Mutating a minibinder against a Campylobacter acetyltransferase

Target sequence: MISIATKQDAKSVIELLNLAMEDIAFSLSGTSNLEQSNQILQEFFAQKGNRLSYENILVYRLDSKVVGAICSYDGSISHKLDEPFIRRLILLGKEPKIQPECSAKELYIDSLATDPNYQKRGIATKLIEACFQKALNLGLDKVSLIVDTKKEKTKKYYESLGFAAVGKKCIANHEYTYMIKDLK

Starting binder, 89 residues: DELDISASRSPIEFFFELLDLLSKLDDALQRREEESGNDEEMEELMAQVTGYIRIVERLAGGSSPQQRNILRYLKERLDFIEERIQEAS

A model of the two together, with the target as the first chain:
Amino acid sequence: MISIATKQDAKSVIELLNLAMEDIAFSLSGTSNLEQSNQILQEFFAQKGNRLSYENILVYRLDSKVVGAICSYDGSISHKLDEPFIRRLILLGKEPKIQPECSAKELYIDSLATDPNYQKRGIATKLIEACFQKALNLGLDKVSLIVDTKKEKTKKYYESLGFAAVGKKCIANHEYTYMIKDLK
Amino acid sequence: DELDISASRSPIEFFFELLDLLSKLDDALQRREEESGNDEEMEELMAQVTGYIRIVERLAGGSSPQQRNILRYLKERLDFIEERIQEAS
């Protein structure tokens, strides 16, 4: 069952998403300590108006357990969604090492993770397909993501869902393939 | 000028004001790319950001390494916006 996350999902969702975004999570939280980072990001999750807010996250539940999560938002407001993290880091006297991953008017899939014990049940595909409907509901005609250039199997998986490679992006000195699915 | 900073010694206030101006510039660029904004608005905001960066540099220059690093980040953000403006023209 797929639904918008609730504030009570903070621990489960942040632990799941951090499986996929460890370096980016540390940039957002401003610490390299995983436990501290997760606690900080859970606080952001519970608030509105930031990229990791519960309002941007769909969860897949089995028997009341969160077994998958996908974070997506309108890429054109990425700068607004990053500001709470940037302001906190500046207040702490830290350089914000936060680079926009998207600036286009499209539904950007920021991160996606499934519980390792629930693999091969189509959970990731169902979460991605829910993002296609989310984009349409928001009046967006494209869904986009990035994938590490070294992950050819993952790229082929996204191609099977209708994404096409349209370019490359360099984020934190790593090269990614930029992929878009047109919904029209 | 309108940024009367002669009596203030809070670098954090300067950084937040500059961040707010950069956010307004991001919004203006987005409106222009959606063909709902105008070049005069964006040019005015660019001049304000550029002018404010020079003022902050003079008042915060020689500050702590942390303050210099934060200012560098804000300048890099302006550079990114300028690149987007050039690509859209």

The site on the acetyltransferase consisted of helical residues H79, K80, E83, I86, R87, I90 and L91, plus loop residues including S76 and the stretch from G93 to P100. The binder faced it with helices 1 and 3. Nothing here was made or assayed, so all structures and binding effects are predictions. Each mutant was built on and compared with the best design so far, called the reference, and every mutation is on the binder.

The first mutant was I70V, in helix 3, where the isoleucine lay against the target's I90, G93 and K94. In the modelled complex, this was an affinity-reducing change. Valine kept only I90, although binder Q66 picked up G93. Being one carbon shorter, it probably could not span both the target's helix and the adjoining loop.

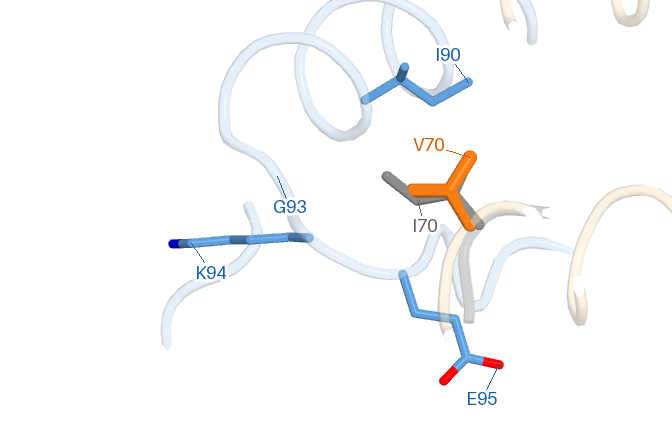
I70V beside target I90, G93, K94 and E95, with the old side chain gray, the new one orange and target residues blue. These views use one predicted model apiece and draw its polar contacts as dashes; the text goes by what most predictions agree on, which may be fewer bonds.

Next came F15Y+F16N in helix 1. F15 touched the target's I90, and F16 touched its R87, I90 and L91. The short version: likely much worse binding. No reliable bound arrangement emerged. Both mutations put polar groups against a largely greasy patch, a plausible cost, though their shares cannot be separated.

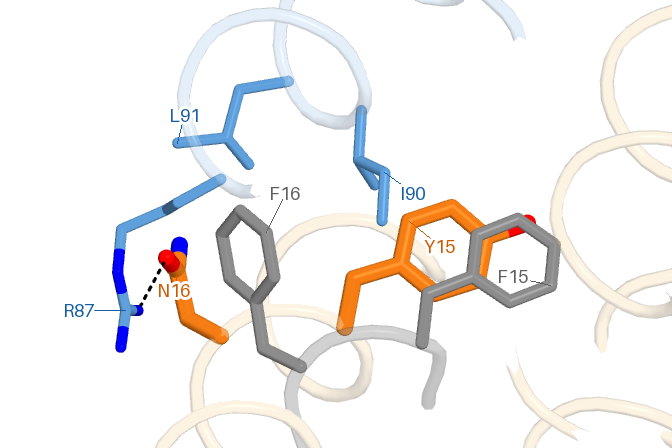
F15Y+F16N with target R87, I90 and L91.

R77S shortened a helix 3 arginine that only grazed the target's H79, E83 and I86. Think of it as a large predicted downgrade to binding. The complex became uncertain, which such faint contacts hardly explain. The arginine may have offered a useful positive charge near target E83, or supported its own helix better than serine.

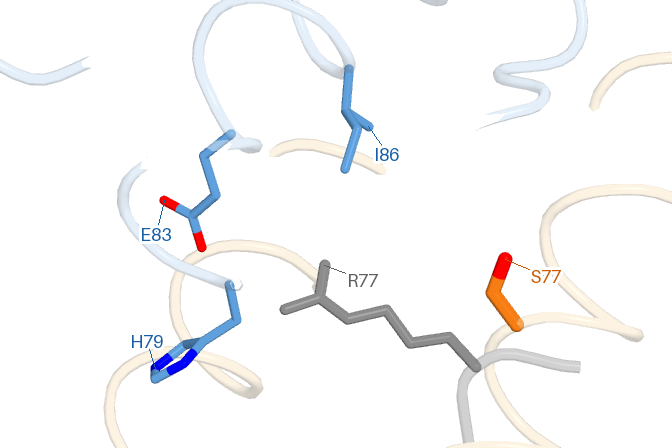
R77S laid onto the reference's pose, with target H79, E83 and I86.

F16L changed only the phenylalanine resting on the target's R87, I90 and L91. Predicted affinity went up sharply, and this became the reference. Leucine touched the same three residues, so the contacts alone do not explain the gain. A smaller aliphatic side chain may have fitted the patch more comfortably than a rigid ring while staying hydrophobic.

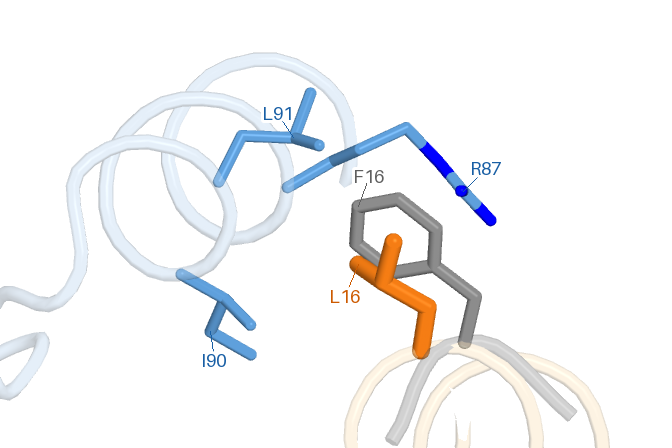
F16L with target R87, I90 and L91.

D27L replaced a helix 1 aspartate that hydrogen-bonded to the target's H79 and formed a salt bridge with its K80. The mutation was computed to reduce affinity. Leucine merely brushed H79. With no charge and no hydrogen-bonding group, it presumably had little to offer this polar end of the site.

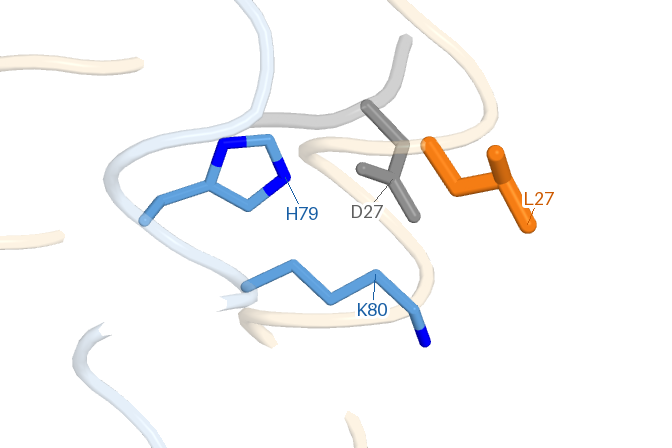
D27L with target H79 and K80.

L16I swapped the leucine on the target's R87, I90 and L91 for its isomer. In short, binding was predicted to stay about the same, and the reference kept leucine. Isoleucine reached all three partners, suggesting that size and hydrophobicity mattered more here than where the side chain branched.

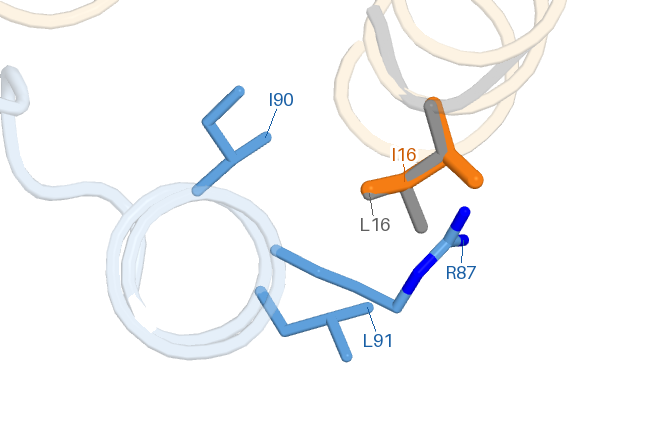
L16I with target R87, I90 and L91.

L71N altered a helix 3 leucine that had no consistent contact with the target. It amounted to a major downgrade in modelled binding. Asparagine made no consistent contact either, but the binder shifted. Its I12 and L16 lost target I90, and its L19 lost target I86. Meanwhile binder Q66 and N69 hydrogen-bonded to the backbone of target I90 and K94, respectively, and N69 met target P96. The leucine probably belonged to the binder's core, where a polar replacement could disturb how the helices were presented.

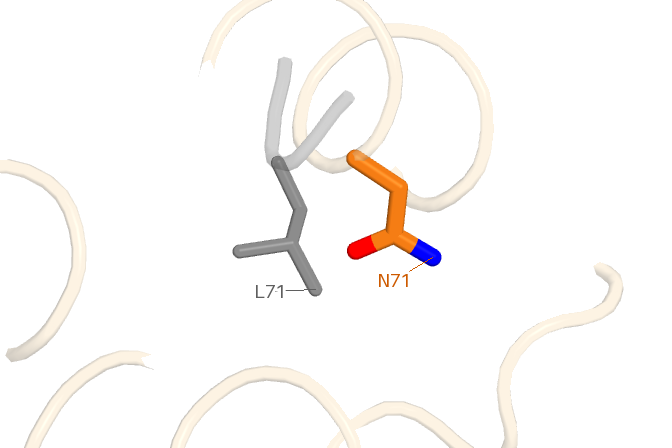
L71N with the old binder laid onto the new pose, and no target residue near enough to draw.

N69L+R84F changed two helix 3 residues, N69 lying against the target's E95 and R84 against its S103. Predicted affinity dropped steeply. The binder had no dependable placement. Both mutations set bulky hydrophobic groups beside polar loop residues, and either or both could have been responsible.

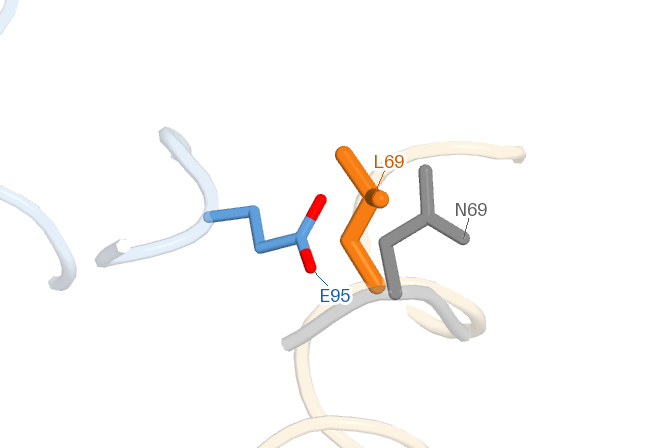
N69L laid onto the reference's pose, with target E95.

D26I+N69A combined a helix 1 mutation, where D26 rested on the target's H79, with the trimming of N69 beside the target's E95. For the modelled complex, this was an affinity-enhancing change, and it became the reference, with L16 retained. Both new residues kept the old partners, and binder Q30 gained a hydrogen bond to the backbone of target S76. Isoleucine may have covered the histidine ring better, and alanine is compact and favors helices, but neither was tried alone.

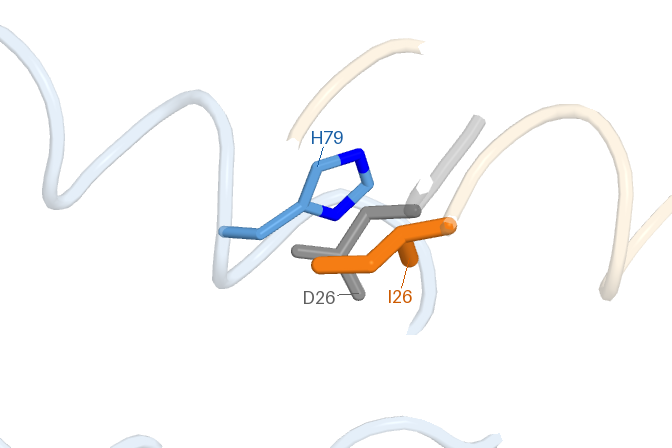
D26I with target H79.

R84S shortened an arginine that by now only skimmed the target's S103. The short version: likely worse binding. Serine had no lasting target contact. So little was lost that the reason is unclear, though arginine's charge or its greater helix preference may have helped.

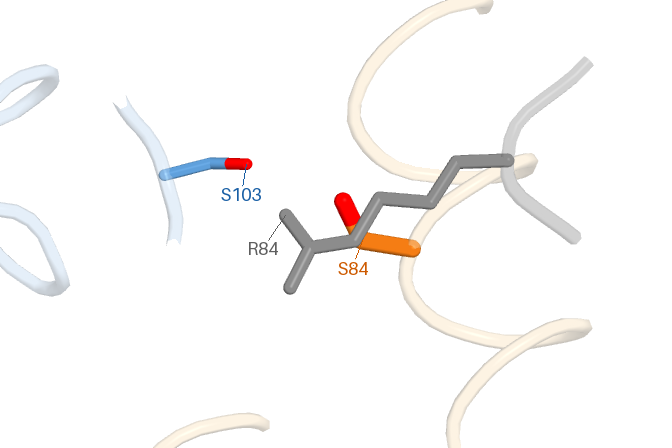
R84S with target S103.

S23I replaced the helix 1 serine that hydrogen-bonded to the target's E83. Count it as a large downgrade to predicted binding. No convincing complex was found. Isoleucine cannot make that bond, and its branched bulk probably crowded the glutamate.

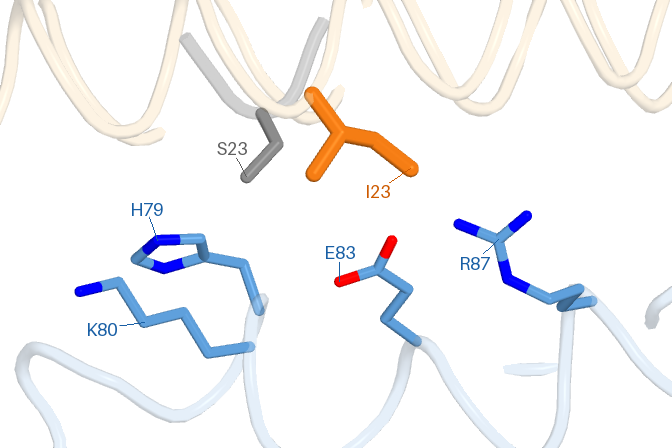
S23I with target H79, K80, E83 and R87.

Y73V changed the helix 3 tyrosine that, in the reference, lay on the target's I86 and P96 and hydrogen-bonded to the backbone of its I98. Computed affinity went far down. The binder's position could no longer be trusted. Valine has neither the ring nor the hydroxyl, so it likely could not bridge the target's helix and loop.

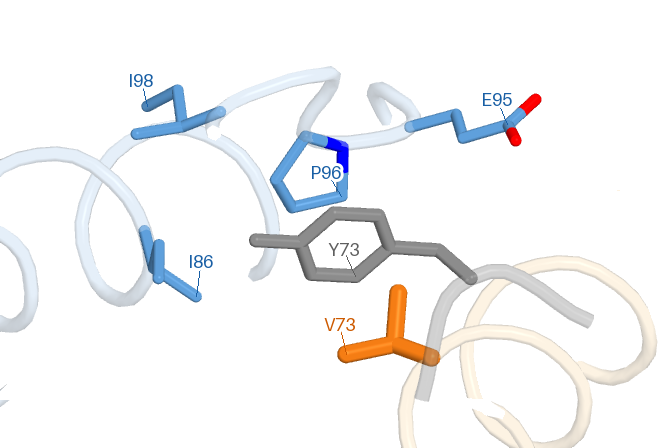
Y73V with target I86, E95, P96 and I98.

L19K+Q30L changed two helix 1 residues. L19 sat on the target's I86 and R87, and Q30 bonded to the backbone of its S76. The pair was predicted to be strongly affinity-reducing. It gave no well-defined complex. Lysine would bring a positive charge beside a hydrophobic residue and an arginine, while leucine would forfeit the hydrogen bond, so both are suspects.

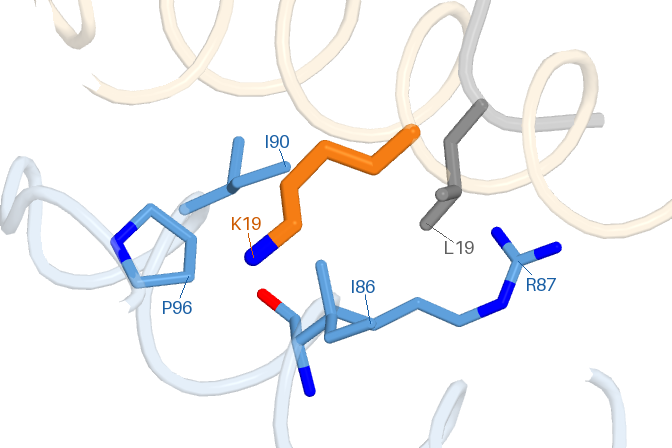
L19K laid onto the reference's pose, with target I86, R87, I90 and P96.

Y73H+R77A changed the tyrosine contacting the target's I86, P96 and I98, along with the arginine lightly touching its H79, I86, I98 and P100. In brief, binding was likely much worse. Histidine preserved the tyrosine's contacts, including the backbone bond, while alanine only grazed target H79. Binder L19, I70 and F80 gained contacts with target E83, P96 and S103, respectively. However, binder I12 lost target L91, and binder D27 and Q30 lost their hydrogen bonds to target H79 and S76. The earlier R77S result makes the missing arginine a plausible cause, without clearing the smaller ring.

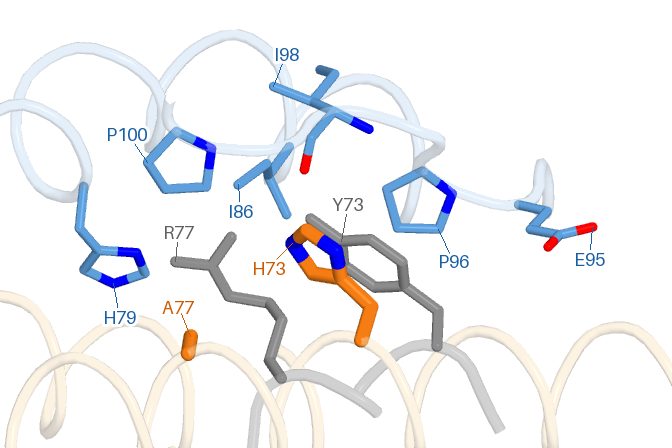
Y73H+R77A with target H79, I86, E95, P96, I98 and P100.

D20A+R72G removed helix 1's salt bridge to the target's R87 and a helix 3 arginine now only just touching the target's E95. Think of the pair as a severe downgrade in expected binding. The docking became unreliable. Losing the charge pair could explain that, as could a glycine loosening the helix.

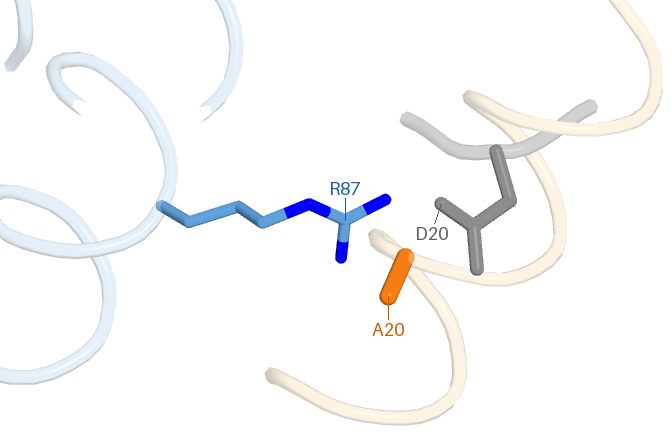
D20A laid onto the reference's pose, with target R87.

A69H enlarged the alanine lying against the target's E95. Predicted affinity fell a long way. No credible bound position remained. The ring probably crowded the target's loop, which would also fit the result with leucine here and the tolerance of asparagine and alanine.

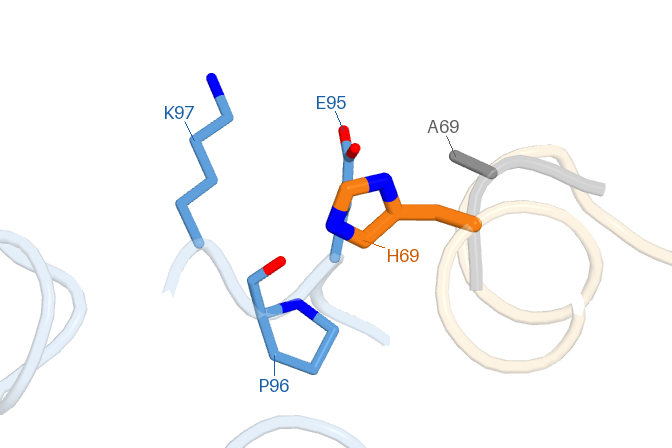
A69H laid onto the reference's pose, with target E95, P96 and K97.

The best design overall carried F16L+D26I+N69A, with a confidently modelled interface and far better predicted binding than the start.

Final binder: DELDISASRSPIEFFLELLDLLSKLIDALQRREEESGNDEEMEELMAQVTGYIRIVERLAGGSSPQQRAILRYLKERLDFIEERIQEAS

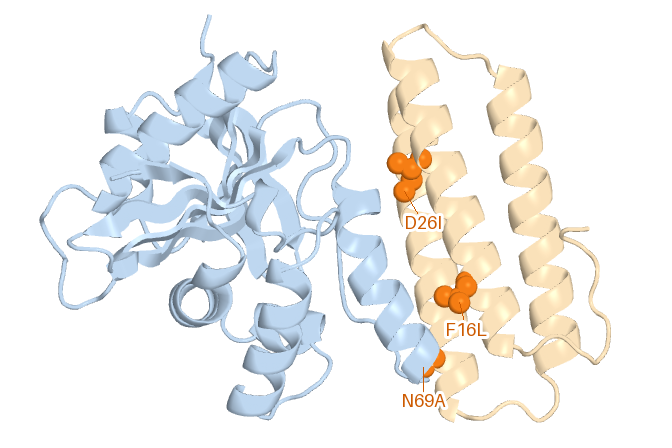
The whole final complex, with the target pale blue, the binder pale orange and side chains that differ from the start as orange spheres.

For this target, the predictions favor hydrophobic cover of its I86, I90 and L91, supplied by binder I12, F15, L19 and a leucine or isoleucine at 16 in preference to phenylalanine. Along the target's loop they favor the full reach of binder I70, the tyrosine at 73 and a small residue at 69. On the target's polar face, the favored design pairs binder D20 with target R87, binder S23 with target E83, binder D27 with target H79 and K80, and binder Q30 with the target's S76 backbone. Binder I26 suits target H79, though its benefit was seen only together with A69.

The predictions argue against bulk at binder positions 23 and 69, polar groups on the hydrophobic patch, and trading polar partners for greasy ones. They also favor keeping binder L71, R77 and R84, each of which mattered despite little or no contact with the target.